A tryptophan on a β-strand, with lysines and arginines nearby, marks the binding site on the target, the transcription termination/antitermination protein NusG from Coriobacteriia. All structures and binding outcomes here are computed estimates of the interface, and none has been tested by experiment.

Target sequence: MWYVAQVQAGRESSTLEMCRRLVPPSVMEDCFMPEYEVMWKIRGEWRLVKRLLFPGYLFFVADDPEALHRELSKVPLPIRLLGNEENSFFPLTGKERDWFLSFMDGSHTVRMSEGVITGDKITVTRGPLMGFEGDIRKIDRHKRRAYLDVSLFGRTVPASVGLEIVRKSA

Starting minibinder, 86 residues: MKFYLKNVEEEVAKKLKDYPNYLPLLMLFLEAFDQALEEGDFEEVEDVKKDFAEVLKMSKDKKEAAKFYKKAIQVFDEMIEAYKKQ

Modelled complex:
């Protein structure tokens, strides 16, 4: 099961490292922070970089959320395991987890997609956005970004992933 | 990361605690904004603010997005104030 915790934005890597060191493997099979590839302007040049897909959040693979919560409370950094209003810790749904598994590679990174635009229609020709064209809200060709809504945490989460349009025609 | 973004982390947590689902989008734009300020690229500073507003207009939940935008834009203003004080 995949569980999500809110952590301090800007401290995701150090919090992740601390969790890997302090949380027993019997409680936590894996923990990670999803990343995505994106073009980023640095000193006037566009470079391909990796950014956090969900700043302020860590993901945990575990079977027992109560045991996970107890071990996380021992970590000397702010970590809030997410749950419903009734004090239960909720895993990602099967659909949400399958979405991540279809998008991420083995390093938990969403790679750049490629697509073409014909008229006002986008077709993704390569990459994780293939088959998800209907979820794209906006494309920024200059910055090579697609903006979409992800169903996550029981809510709609606006997000961005990399998309390069390699051809546009009327 | 510049001190502008560090100063904003606490304000983001405080002002926007009711909008955790918008944090990923917000951080993308705040980081781009901070980078542009650091480099003195004021055309990009304005472009980032414009793009932030346009992306939120495309939200499925326009009412929530409008409420979020109203609070979130204050964070951009605070970054500009922090820039002016250095």
């Amino acid at each position: 099961m995949w569980y999500v915790a809110q952590v301090q934005a800007g401290r995701e890597s150090s919090t992740l490292e601390m969790c890997r060191r302090l949380v027993p493997p019997s409680v936590m099979e894996d923990c990670f922070m999803p990343e995505y590839e994106v073009m980023w302007k640095i000193r006037g040049e566009w470079r391909l970089v990796k950014r956090l897909l969900f700043p302020g959040y860590l993901f945990f693979v575990a079977d027992d959320p109560e045991a996970l919560h107890r071990e996380l409370s021992k970590v000397p950094l702010p970590i809030r395991l997410l749950g419903n209003e009734e004090n239960s810790f909720f895993p990602l749904t099967g659909k949400e987890r399958d979405w991540f598994l279809s998008f991420m590679d083995g390093s938990h990174t969403v790679r750049m997609s490629e697509g073409v635009i014909t008229g006002d229609k986008i077709t993704v020709t390569r990459g994780p956005l293939m088959g998800f064209e209907g979820d794209i809200r906006k494309i920024d060709r200059h910055k090579r970004r697609a903006y979409l809504d992800v169903s996550l945490f029981g809510r709609t989460v606006p997000a961005s992933v990399g998309l390069e349009i390699v051809r546009k025609s009327a | 990361m510049k001190f502008y973004l560090k100063n904003v982390e606490e304000e983001v947590a405080k002002k926007l605690k009711d909008y955790p689902n918008y944090l990923p989008l917000l951080m993308l734009f705040l980081e781009a904004f901070d980078q542009a300020l650091e480099e003195g690229d004021f055309e990009e500073v304005e472009d980032v603010k414009k793009d932030f507003a346009e992306v939120l207009k495309m939200s499925k939940d326009k009412k929530e997005a409008a409420k979020f935008y109203k609070k979130a834009i204050q964070v951009f203003d605070e970054m500009i104030e922090a820039y002016k004080k250095q």

The binder lays helix 2 across the site. Its L28, E31 and A32 meet that tryptophan, target W40, while its P24, L25 and F29 cover a patch that includes target F54, P55, Y147 and P158. Acidic residues on helix 3 pair with target K138 and K143. Below, residues belong to the binder unless assigned to the target.

Carrying P20E+A32E, the binder is predicted to bind better than the starting design. E20 keeps the backbone hydrogen bond to target Y57 and adds a hydrogen bond to target Q6 and a salt bridge to target R80. Further along helix 2, E32 stays against target W40 and pairs with target K143 and R145, although D47 and E54 lose their salt bridges. Matching acids to these basic patches plausibly helps, and this design becomes the current lead.

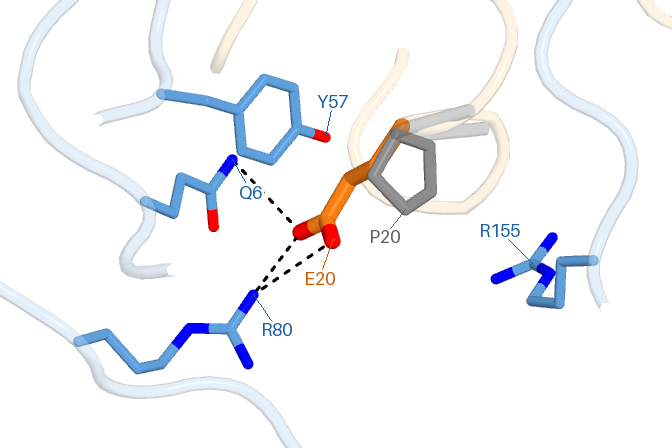
P20E beside target Q6, Y57, R80 and R155, with the old side chain gray, the new one orange and target residues blue. Throughout, dashed lines are the polar contacts of just the one model drawn; the text follows the consensus of the predictions, so the two can differ.

M1L+Y22W+V48I is expected to leave the binder holding the target less tightly than the current lead. Position 1 makes no lasting contact, position 48 only grazes target K143, and the larger ring at 22 finds nothing beyond target P158. E54 regains its salt bridge, but E20, P24 and L28 lose contacts with target Q6, V157 and W40, respectively, which may explain the decline.

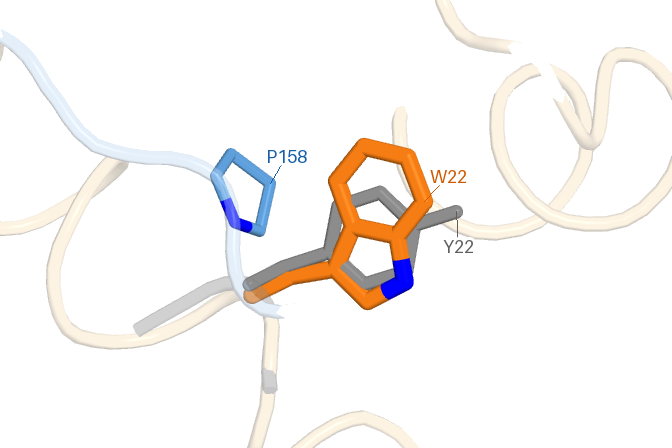
Y22W beside target P158.

E10R+E32K+E44Y registers as far looser than the current lead in the prediction. No reliable bound arrangement emerges, so only the old contacts offer clues. E32 and E44 both pair with target K143 in the lead, and removing these acids while placing a lysine near target K143 and R145 likely turns attraction into repulsion.

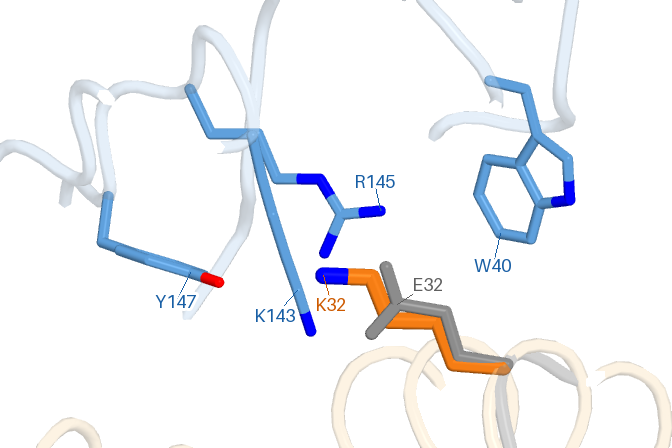
E32K, laid onto the earlier design's pose, with target W40, K143, R145 and Y147.

For Y22H+L28F, the computed outcome against the current lead is strongly negative for binding. H22 still rests on target P158, but F28 leaves target W40 and lies against target Y36, R145 and S160. P24 and L25 also lose their packing with target P55 and Y147, suggesting that the bulkier ring unseats helix 2.

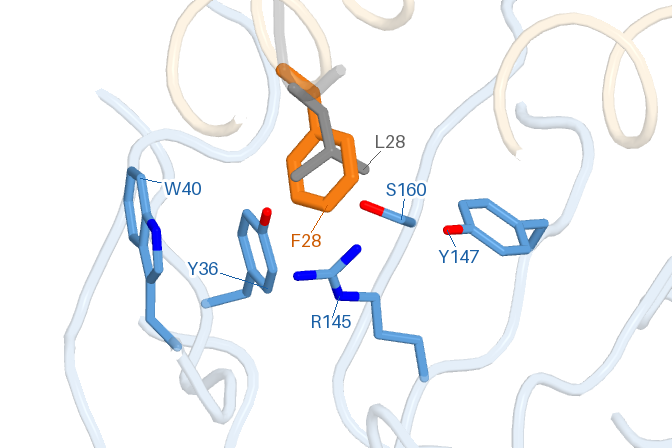
L28F among target Y36, W40, R145, Y147 and S160.

With E9K+L25I+E32M, the binder is predicted to bind better than the current lead. K9 on helix 1 touches target A9 as the glutamate does, and I25 adds target A159 to its contacts with target Y147 and P158. M32 gives up the salt bridges and packs against target W40 and K143, so an acid is apparently not required here. A flexible nonpolar chain can suit both an indole ring and the hydrocarbon stem of a lysine. All three mutations are carried forward, their separate contributions unknown.

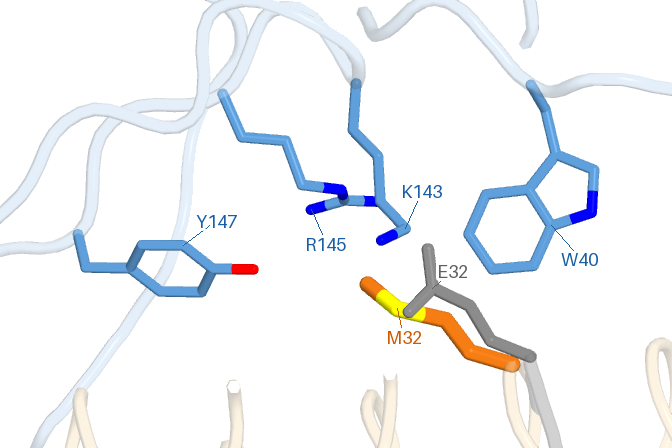
E32M with target W40, K143, R145 and Y147.

P24V+E31H+E44I leaves the modelled binding far weaker than in the current lead, and the binder cannot be placed with confidence. The mutations replace the proline seated on target F54, P55 and Y57 and remove the acids that pair with target R51 and K143. Any of these losses could be responsible.

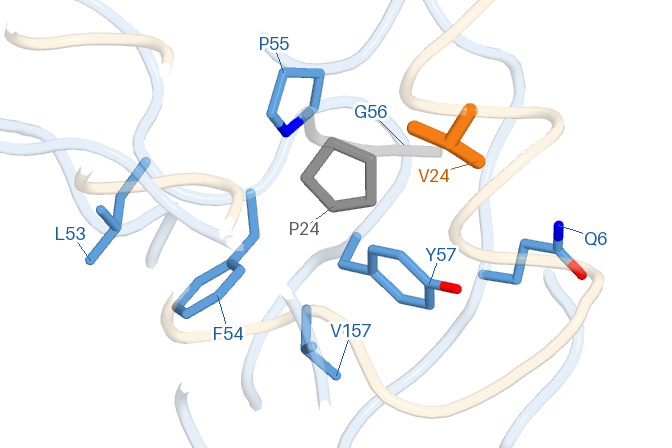
P24V, laid onto the earlier design's pose, near target F54, P55, Y57 and V157.

E20V+L28F+K60F comes out far looser than the current lead in the prediction. V20 loses the salt bridge to target R80 and only brushes target Y57, while F60, in a loop, loses the backbone hydrogen bond to target D149. F28 again trades target W40 for target Y36 and S160. That recurrence casts suspicion on L28F, although it is not tested alone.

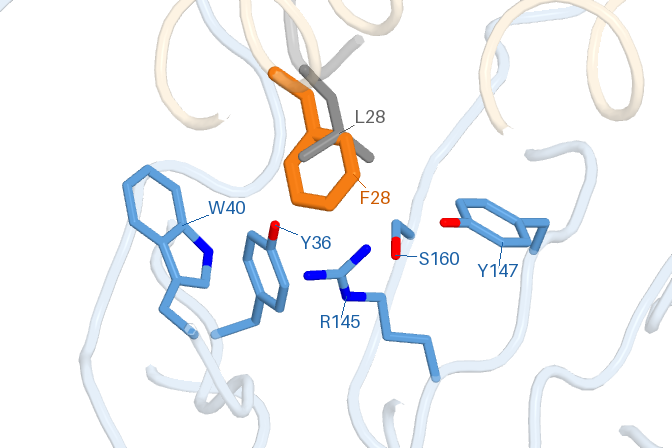
L28F beside target Y36, W40, R145 and S160.

Computed against the current lead, L23E+E44D+E54L is strongly negative for binding. D44 preserves the salt bridge to target K143, but L54 can only pack against target K138, without the charge pairing. E23, like the leucine, makes only glancing contacts around target Q6 and P55, so its charge may go uncompensated. L28 and Q35 also lose their hold on target W40.

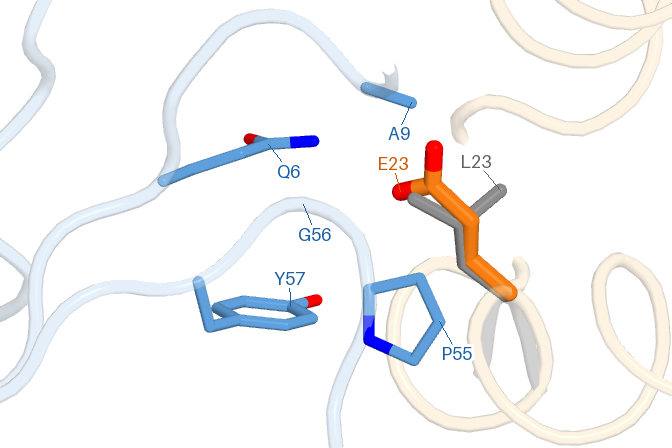
L23E near target Q6, A9, P55, G56 and Y57.

Carrying N21P+D51S, the binder is predicted to bind worse than the current lead. N21, near the start of helix 2, hydrogen-bonds to target R155 and the backbone of target T156, whereas proline offers only packing against target R155 and V157. S51 escapes the like charge of target D140 but forfeits the salt bridge to target K143. The lost polar contacts seem to outweigh that relief.

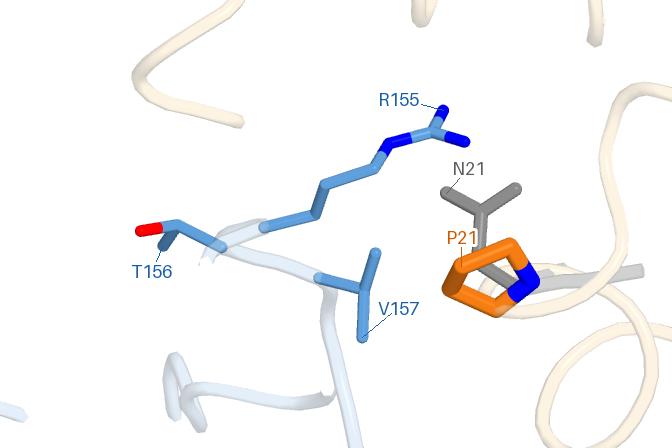
N21P with target R155, T156 and V157.

A13Q+M58I is expected to leave the binder holding the target more tightly than the current lead. On helix 1, where alanine has no stable contact, Q13 reaches the backbone of target V7 and A9 with hydrogen bonds and lies against target Q8. On helix 3, I58 keeps the packing with target R137, adds a backbone hydrogen bond to it and also touches target K138. Either site may supply the gain, and both mutations join the lead.

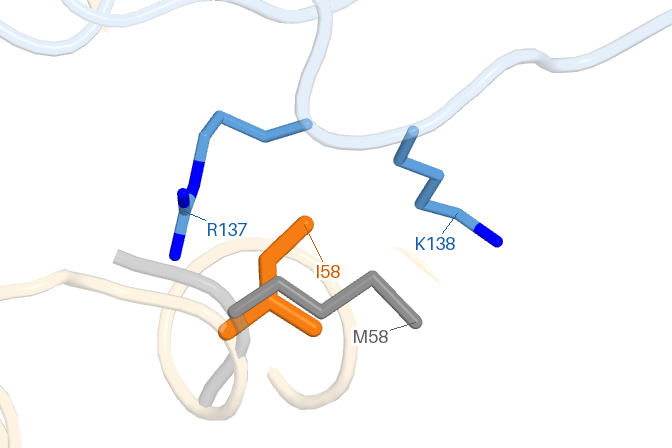
M58I beside target R137 and K138.

N21P+F29H+E39D registers as far looser than the current lead in the model. P21 again removes the hydrogen bonds to target R155 and T156, and the smaller, more polar H29 scarcely reaches target Y147, against which phenylalanine packs. D39 retains the contacts with target R43, making the other two mutations the more visible suspects.

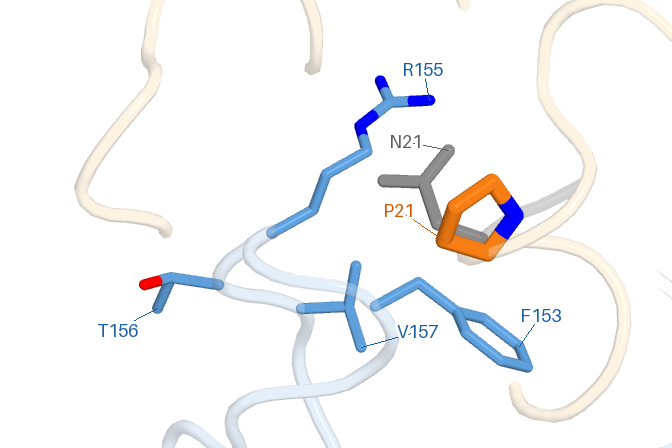
N21P among target F153, R155, T156 and V157.

For E39D+D51S, the computed outcome against the current lead is strongly negative for binding, and the binder docks differently. D39 leaves target R43 to pair with target R51, while S51, lacking the salt bridge to target K143, ends up against target P158. The original acids may help hold the binder in register, but their roles cannot be separated here.

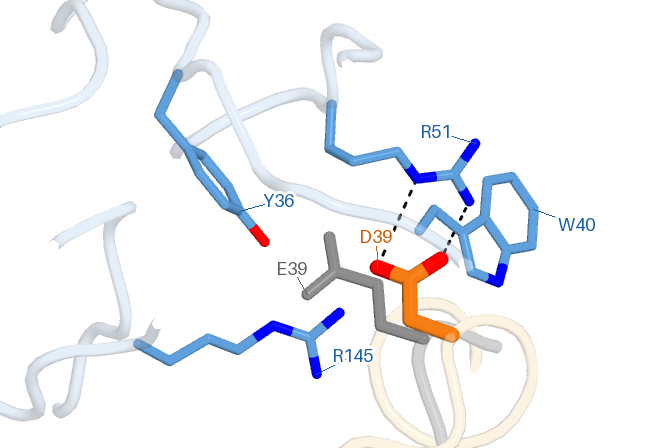
E39D, with the old binder laid onto the new pose, near target Y36, W40, R51 and R145.

With K9E+I25T, the binder is predicted to bind far worse than the current lead. E9 restores the starting residue and only skims target A9 and G10. T25 gains a hydrogen bond to the backbone of target P158 but loses the packing on target Y147, P158 and A159, and L28 comes away from target W40 and R145. A small polar side chain appears to be a poor substitute on this nonpolar patch.

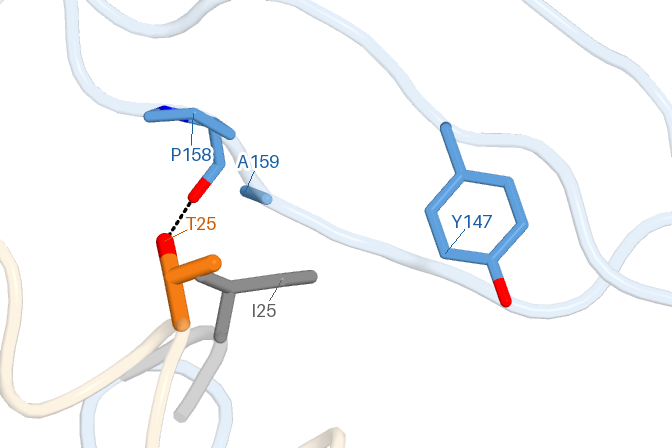
I25T with target Y147, P158 and A159.

E20Y+L23H+M27F leaves the modelled binding tighter than in the current lead. Y20 keeps the backbone hydrogen bond to target Y57 and exchanges the salt bridge to target R80 for packing against target L82 and R155. H23 replaces leucine's nonpolar contacts with a hydrogen bond to target Q6, and F27 covers target A9 and P55 as methionine does. The rings may fit this surface more closely, and the three mutations are carried forward together.

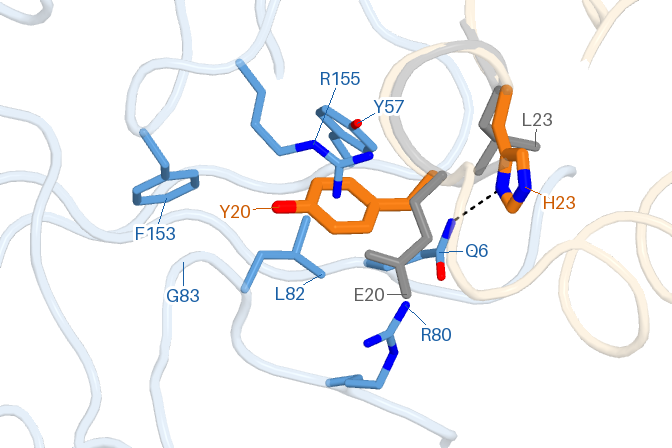
E20Y+L23H near target Q6, Y57, R80, L82 and R155.

I25Y+E39D comes out far looser than the current lead in the prediction. Y25 contacts target P158 but no longer target Y147 or A159, suggesting that the ring is too large for the space isoleucine fills. K17 and D18 also lose contact with target R80 and R155. D39 engages target R43, which E39 by now hardly touches, so its own contacts do not explain the drop.

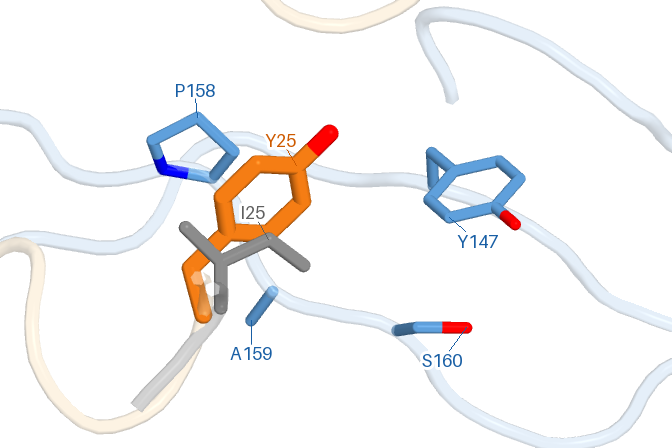
I25Y beside target Y147, P158, A159 and S160.

Computed against the current lead, E44K+V55I+E64D is strongly negative for binding, and no dependable complex results. K44 puts a positive charge where glutamate pairs with target K143, a likely source of repulsion. The milder changes at V55, which rests on target Y147, and E64 on helix 4, which pairs with target R155, may also contribute.

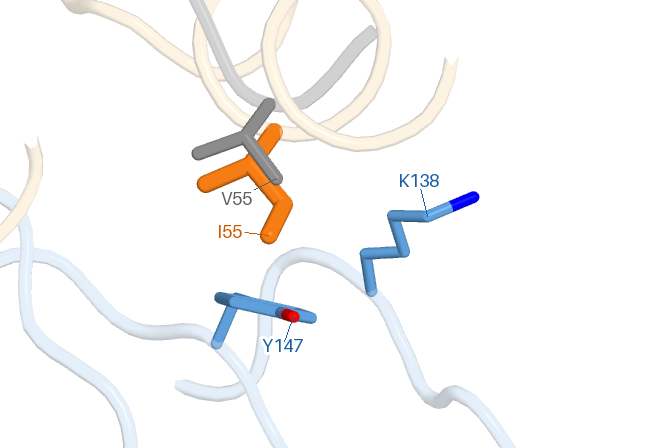
V55I, laid onto the earlier design's pose, with target K138 and Y147.

Carrying Q13Y+K17W+P24Y, the binder is predicted to bind far worse than the current lead. W17 spreads over target Q6, V7, Q8, P78 and R80, and Y24 adds contacts with target P55, V157 and the backbone of target P158. However, Y13 loses glutamine's hydrogen bonds, the binder shifts, and D18 and Y20 let go of target R155. The large rings seem to win new contacts at the expense of the existing fit.

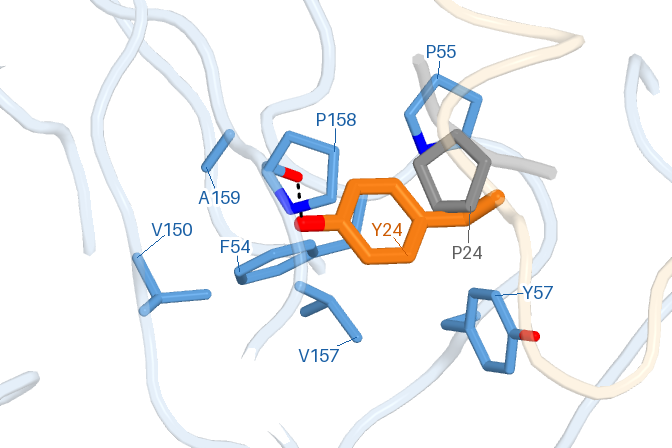
P24Y among target F54, P55, Y57, V157 and P158.

The best design overall carries E9K+A13Q+P20Y+L23H+L25I+M27F+A32M+M58I relative to the start. It is predicted to bind far better than the starting design, and its interface is modelled with confidence.

Final sequence: MKFYLKNVKEEVQKKLKDYYNYHPILFLFLEMFDQALEEGDFEEVEDVKKDFAEVLKISKDKKEAAKFYKKAIQVFDEMIEAYKKQ

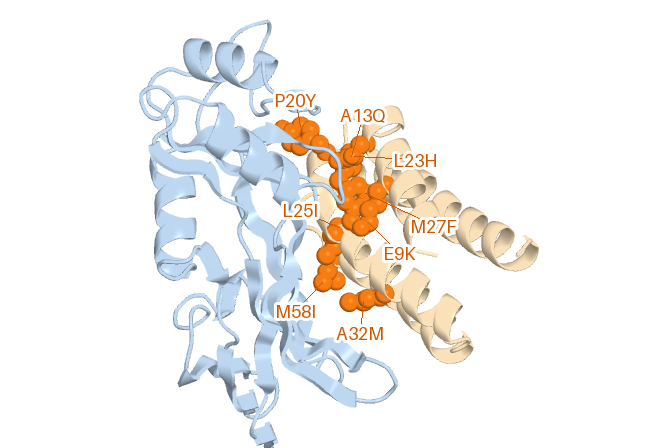
The whole final complex, with the target pale blue, the binder pale orange and side chains that differ from the start as orange spheres.

The predictions favor a helix 2 with closely fitted nonpolar side chains: P24 on target F54 and Y57, I25 on target Y147, P158 and A159, F27 on target A9 and P55, F29 on target Y147, and L28 and M32 on target W40 and R145. Y20 and I58 extend this packing. Around it, they favor neutral hydrogen-bonding side chains, with Q13 and N21 reaching the target backbone and H23 meeting target Q6. Acids suit the basic rim, where E31 pairs with target R51, E44 and D51 with target K143, E54 with target K138, and E64 with target R155.

Because the mutations come in groups, what to avoid is inferred from combinations. The predictions disfavor designs that put aromatic rings at 24, 25 or 28, polar residues at 25 or 29, proline at 21, or lysine at 32 or 44, facing target K143. They also disfavor those that shorten E39 or strip the acids from 31, 44, 51 or 54.